Student: The target is 4a-hydroxytetrahydrobiopterin dehydratase from Thiotrichaceae.

Target sequence: MSAENLDQAWKVSKRPANISRSFQFETYDALRQFLDDLADVSEKAGYYPNLNFTRTQVNVSIESDADELGSREYQFAEQTDALLTQQAA

Starting nanobody: QVQLVESGGGLVQAGASLRLSCAASGSLINRPILLMGWYRQAPGKQRELVAAILGRNGSTNYADSVKGRFTISRDRAKNMVYLQMNSLKPEDTAVYYCNFEPFGSSGGKESWGQGTQVTVSS

Here is the predicted structure of the unmutated complex.
Amino acid sequence: MSAENLDQAWKVSKRPANISRSFQFETYDALRQFLDDLADVSEKAGYYPNLNFTRTQVNVSIESDADELGSREYQFAEQTDALLTQQAA
Amino acid sequence: QVQLVESGGGLVQAGASLRLSCAASGSLINRPILLMGWYRQAPGKQRELVAAILGRNGSTNYADSVKGRFTISRDRAKNMVYLQMNSLKPEDTAVYYCNFEPFGSSGGKESWGQGTQVTVSS
Repeated sequence: MSAENLDQAWKVSKRPANISRSFQFETYDALRQFLDDLADVSEKAGYYPNLNFTRTQVNVSIESDADELGSREYQFAEQTDALLTQQAA
Repeated sequence: QVQLVESGGGLVQAGASLRLSCAASGSLINRPILLMGWYRQAPGKQRELVAAILGRNGSTNYADSVKGRFTISRDRAKNMVYLQMNSLKPEDTAVYYCNFEPFGSSGGKESWGQGTQVTVSS
């Protein structure tokens, strides 16, 4: 189940239906690489999350068009988390 | 292809303010993941980020040396990006460049303006 596989770092909200997570980076270059990879994930998925950033942090917010979160939002969160494995390795 | 034109540079005394403008041609500014920003380069130094703004939601990032003094903003209707520079110091002397950086494989290449000189005398 997508919700059962969701990393606990994702914060879930119900009004509006939303999940969000902050991603930390040691350098601005690593942050920009994350944005580049996330843009490719977004384009392939046909969905663009809301993004906020600081010098070392990106907050990714995934909102549902419906009143509740579904598998599409959870799958996007999993795809985003996979980018950490690529960078950390 | 995007063209960027900077304006608003000049020679000012320390403590003064300047507002830089960057005019972008085309519709690139509407891309969902686009980083727009100002960089500067002083003679003999590497180009450094001054301020950046994400196009869609306006999230901003500043160099520590300019926090509290500089403000980046944009006007989507006019395809403009601005840098308000207050409390200028001689250390802010540099050529300032506007930069648009699209992300993703289909985003195209980043674009740079020709630069505008800012000189702050003591």

Tutor: All structures and binding outcomes here are computed by a model, and none is measured.

Student: Numbering each chain sequentially, what do L54→P and N57→S in the binder's CDR2 do?

Tutor: This variant is expected to be a far weaker binder. In the parent sequence, L54 rests against target L51 and F53, and N57 hydrogen-bonds to the backbone of L51. The variant cannot be placed reliably. Proline may distort the loop beside this target strand, but the mutations aren't tested separately.

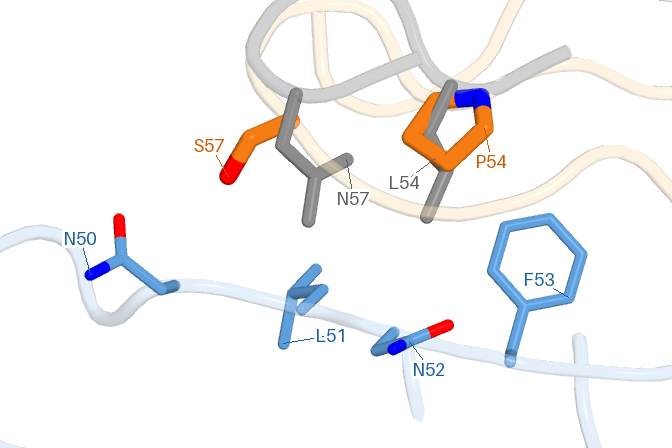
L54→P and N57→S near target L51 and F53, with old side chains gray, new ones orange and target residues blue. Only one of the repeated predictions is pictured each time, with dashes for its possible hydrogen bonds; only those that persist from model to model count as bonds in the text.

Student: What about S59→L, also in CDR2?

Tutor: It underperforms badly in silico. Binder S59 lies against target N52 and F53 and hydrogen-bonds to the F53 backbone. Leucine is bulkier and has no hydroxyl, so it probably fits poorly there, and no dependable pose emerges.

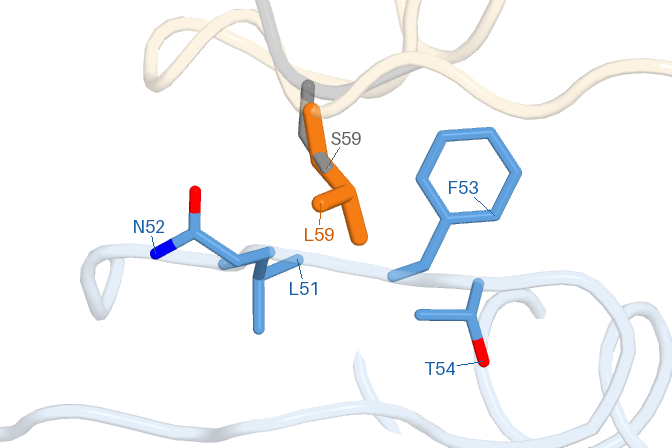
S59→L overlaid on the parent's pose, beside target N52 and F53.

Student: And L54→P paired with N57→R?

Tutor: Again, a much weaker binder is expected, with no trustworthy pose. Serine and arginine at 57 give the same result, which casts suspicion on the shared proline, although losing N57 could matter in both variants.

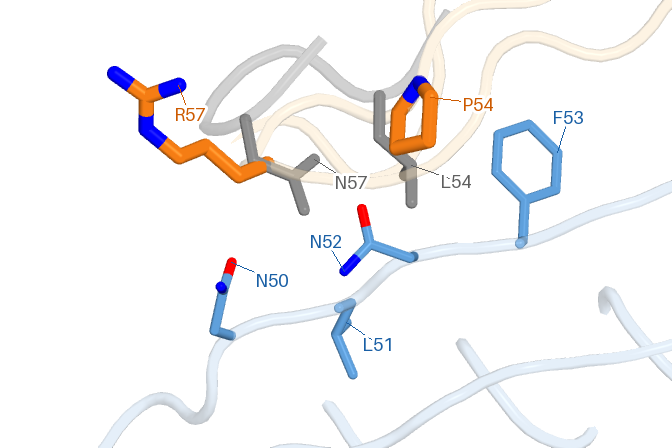
L54→P and N57→R overlaid on the parent's pose, near target L51 and F53.

Student: How do P32→L in CDR1 and E101→D in CDR3 fare?

Tutor: The pair underperforms in silico. Binder P32 sits against target Y48, while binder E101 forms a salt bridge with target R32. Leucine could loosen the loop, and the shorter aspartate might not reach the arginine, but the pose is too uncertain to say.

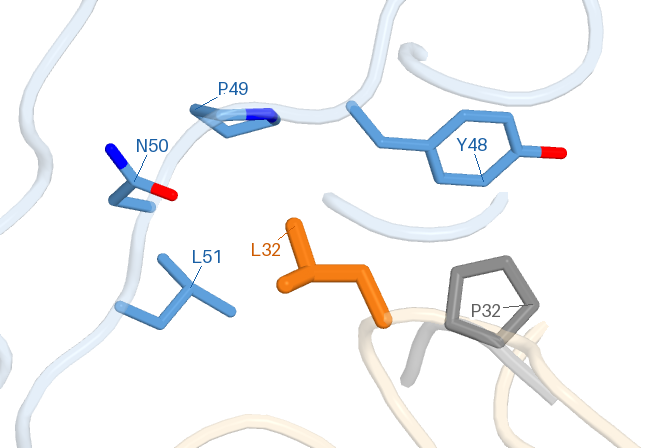
P32→L beside target Y48, P49, N50 and L51.

Student: Suppose the binder gets N61→F in CDR2 and S105→R in CDR3.

Tutor: That is expected to be a far weaker binder, and its placement is unresolved. N61 ordinarily touches target F53 and T54, and S105 hydrogen-bonds to target D40 through its backbone and side chain. Arginine might seem to suit an aspartate, but either large replacement could crowd the interface.

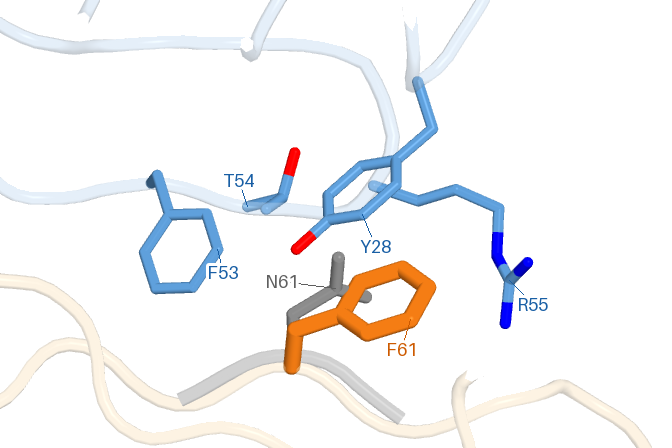
N61→F overlaid on the parent's pose, near target F53, T54 and R55.

Student: What does F103→H do in CDR3?

Tutor: It performs about the same in silico, so the parent sequence stays. Binder F103 lies across R32, L35 and D36 of a target helix, whereas histidine only grazes D36. Binder S59 and S105 also lose their hydrogen bonds, while binder L35 picks up target Y28. The contacts don't explain why those losses cost so little.

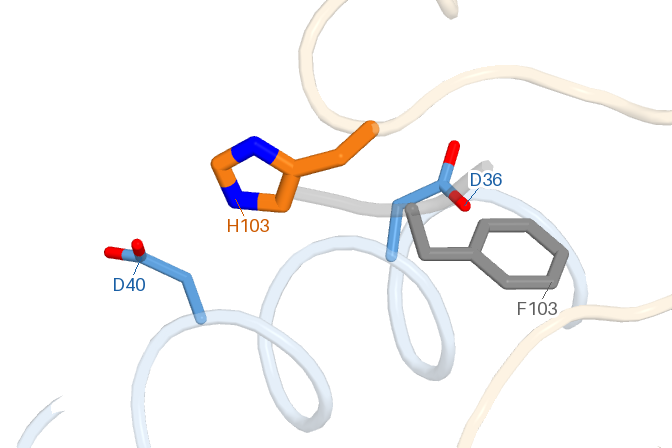
F103→H near target D36 and D40, with the old binder overlaid on the new pose.

Student: And its neighbor, G104→L?

Tutor: It underperforms by a wide margin in silico, leaving no credible pose. The backbone of binder G104 hydrogen-bonds to target D36. Having no side chain probably lets glycine bring the loop that close to the helix, where leucine would get in the way.

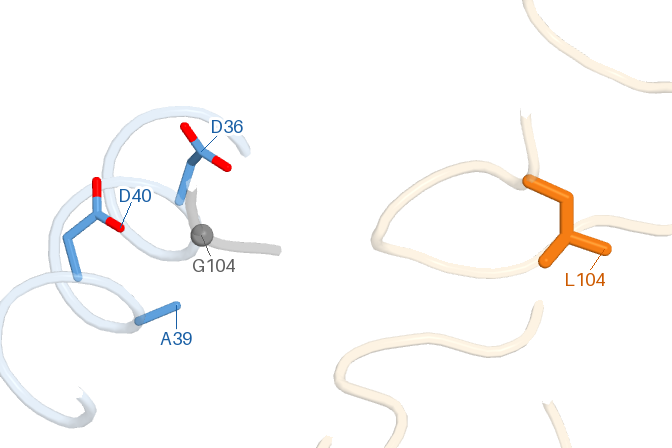
G104→L overlaid on the parent's pose, against target D36, A39 and D40.

Student: What happens with L28→G in CDR1 and N61→D in CDR2?

Tutor: This variant is expected to be a stronger binder and becomes the parent sequence. Binder position 28 has no lasting target contact before or after. D61 still touches target F53 and T54, and adds a salt bridge to R55 and a hydrogen bond to its backbone. A negative charge beside that arginine is the likeliest explanation, though G28 may contribute.

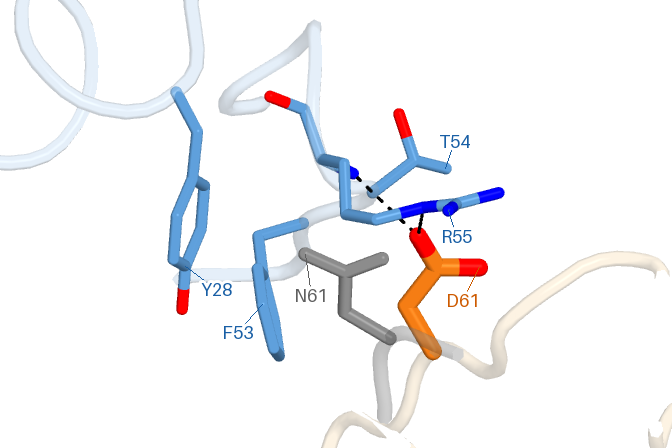
N61→D beside target F53, T54 and R55.

Student: What about R31→S with L34→S in CDR1?

Tutor: The expected binding is essentially unchanged, and neither is kept. Binder R31 only brushes target E43, and serine loses that touch. Position 34 has no persistent contact either way. A backbone hydrogen bond from binder Y62 to target R55 also disappears, at no evident cost.

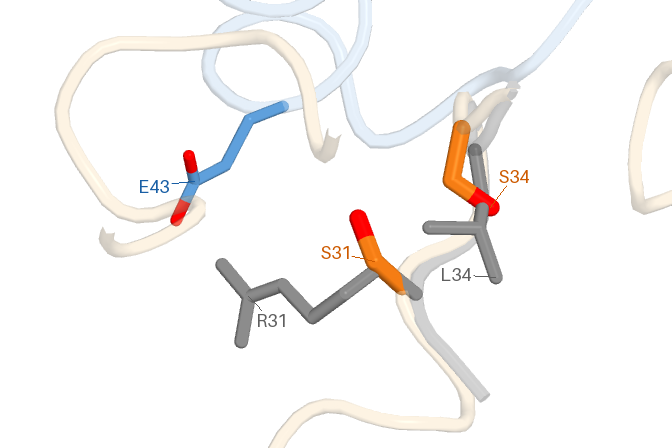
R31→S and L34→S, with target E43.

Student: How about L54→Y and D61→A?

Tutor: Together they underperform in silico. Binder Y54 keeps target L51 but loses F53. A61 still touches F53 and T54, but gives up the bonds to R55, as does Y62. Elsewhere, binder I33 loses target L51, binder L35 gains target L35, and binder S59 trades packing on N52 for a hydrogen bond. Both the lost charge and the bulkier ring could be responsible.

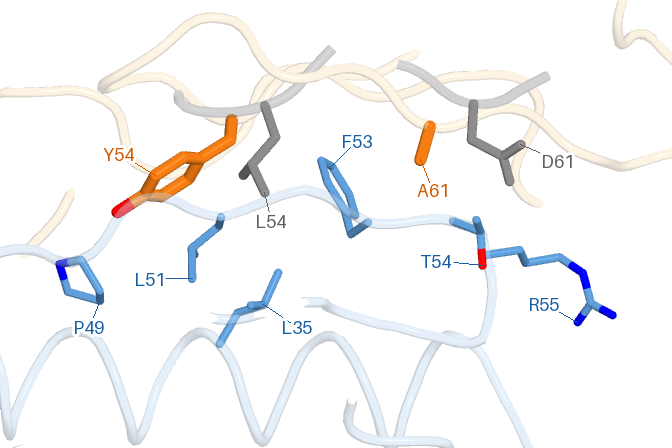
L54→Y and D61→A near target L51, F53, T54 and R55.

Student: And N57→G with D61→N?

Tutor: A weaker binder is expected. G57 loses the hydrogen bond to the target's L51 backbone. N61 touches F53, T54 and R55, but without aspartate's bonds to R55, and binder Y62 and D64 lose theirs to that arginine too. This supports a role for the charge at 61, although the glycine clouds the comparison.

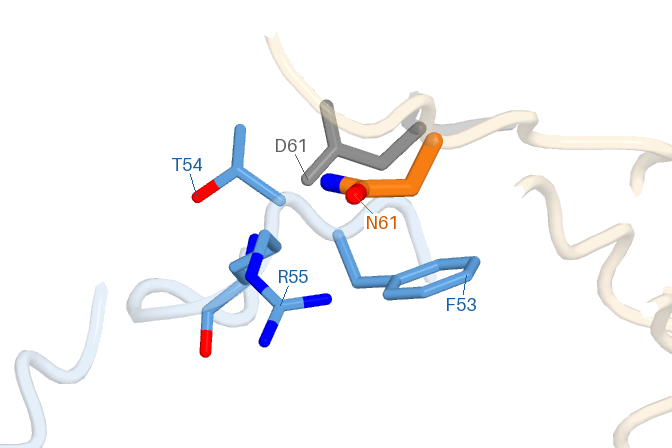
D61→N beside target F53, T54 and R55.

Student: What does S59→E do?

Tutor: It underperforms severely in silico, with no reliable pose. Glutamate is polar, but it is longer than serine and cannot donate a hydrogen bond when charged. As with leucine, I infer too little room against target N52 and F53.

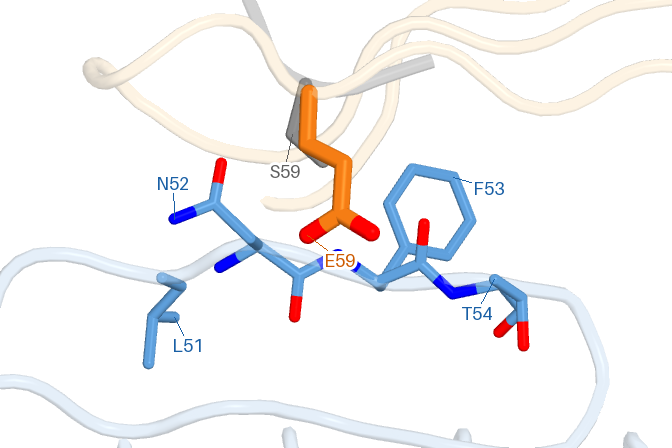
S59→E overlaid on the parent's pose, beside target N52 and F53.

Student: What about the binder's L35→I in CDR1 and G58→A in CDR2?

Tutor: This pair outperforms the parent sequence in silico, and both carry forward. Binder L35 touches target Y28 and F53, whereas I35 touches target L35 and F53. Position 58 stays out of steady contact, and binder D64 loses its salt bridge to R55. Isoleucine may fit this hydrophobic patch better, or alanine may stiffen CDR2.

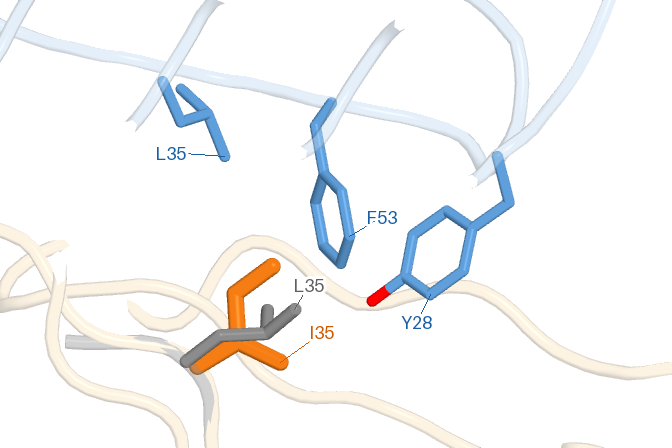
Binder L35→I among target Y28, L35 and F53.

Student: And S59→V with F103→Q?

Tutor: The variant is expected to be a much weaker binder and has no convincing pose. Valine removes the hydroxyl that bonds to target F53, and glutamine removes the ring lying on the target helix. The earlier results at 59 make valine a suspect, but glutamine may share the blame.

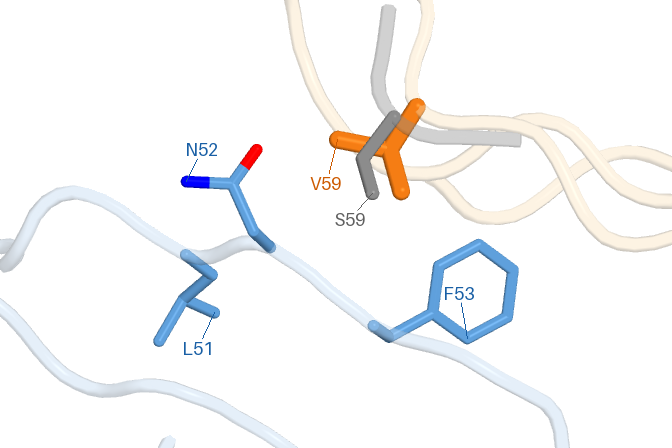
S59→V overlaid on the parent's pose, near target L51, N52 and F53.

Student: What does L34→V do by itself?

Tutor: It is expected to be a stronger binder and joins the parent sequence. Neither residue makes steady target contact, and a salt bridge from binder E110 to target R32 is lost, so contacts don't explain the gain. Valine might help position the binder's neighboring I33 and I35.

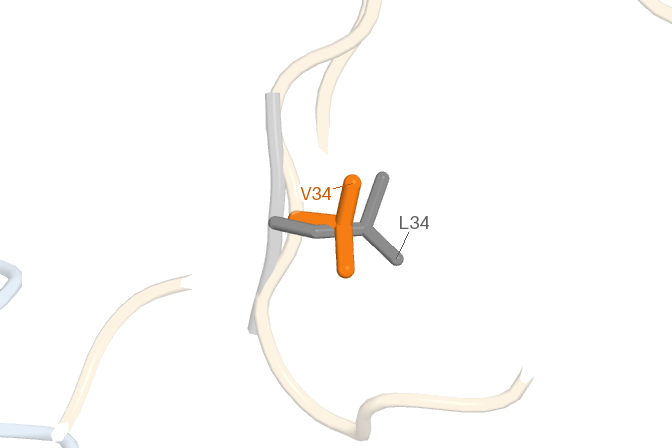
L34→V, with no target residue close enough to be drawn.

Student: And A52→G in CDR2?

Tutor: It comes out about level in silico and isn't kept. Binder A52 presses on target F53, which glycine hardly reaches. Binder S59 also stops packing against F53 but gains a hydrogen bond to target N52, which may compensate.

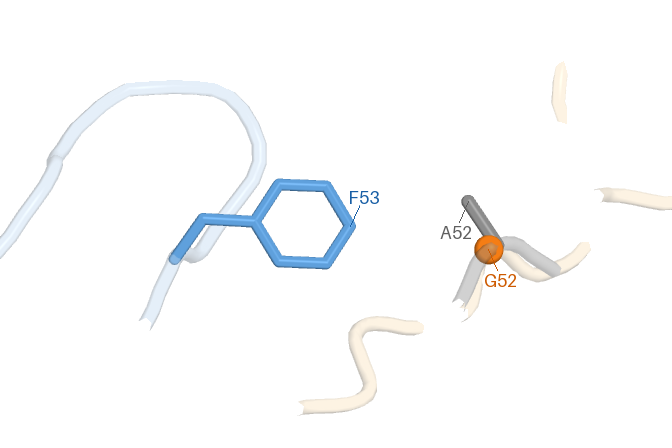
A52→G beside target F53.

Student: Which design is best overall?

Tutor: The one carrying L28→G, L34→V, L35→I, G58→A and N61→D. It far outperforms the starting nanobody in silico, with a confidently predicted interface.

Final sequence: QVQLVESGGGLVQAGASLRLSCAASGSGINRPIVIMGWYRQAPGKQRELVAAILGRNASTDYADSVKGRFTISRDRAKNMVYLQMNSLKPEDTAVYYCNFEPFGSSGGKESWGQGTQVTVSS

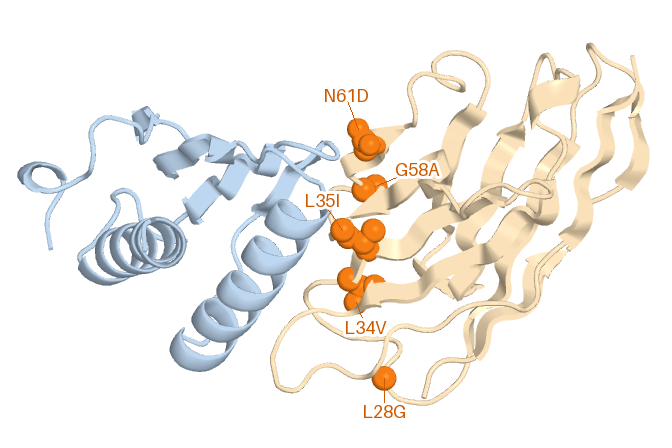
The final complex, with the target pale blue, the binder pale orange and side chains that differ from the start as orange spheres.

Student: So what does this target want from a binder?

Tutor: The predictions favor hydrophobic cover for target L51 and F53, supplied by binder I33, I35, A52 and L54, with binder P32 against target Y48. They favor a small serine at 59, bonded to the F53 backbone, and acidic side chains facing the target's arginines: D61 for R55 and E101 for R32. Along the helix, binder G104, S105 and S106 hydrogen-bond to target D36, D40 and E43, while position 103 accepts phenylalanine or histidine. Away from the target, valine is preferred to leucine at 34.

The clearest things to avoid are larger side chains at binder positions 59 and 104. Proline at 54 and removing the charge at 61 also look unfavorable, though that evidence comes only from paired mutations.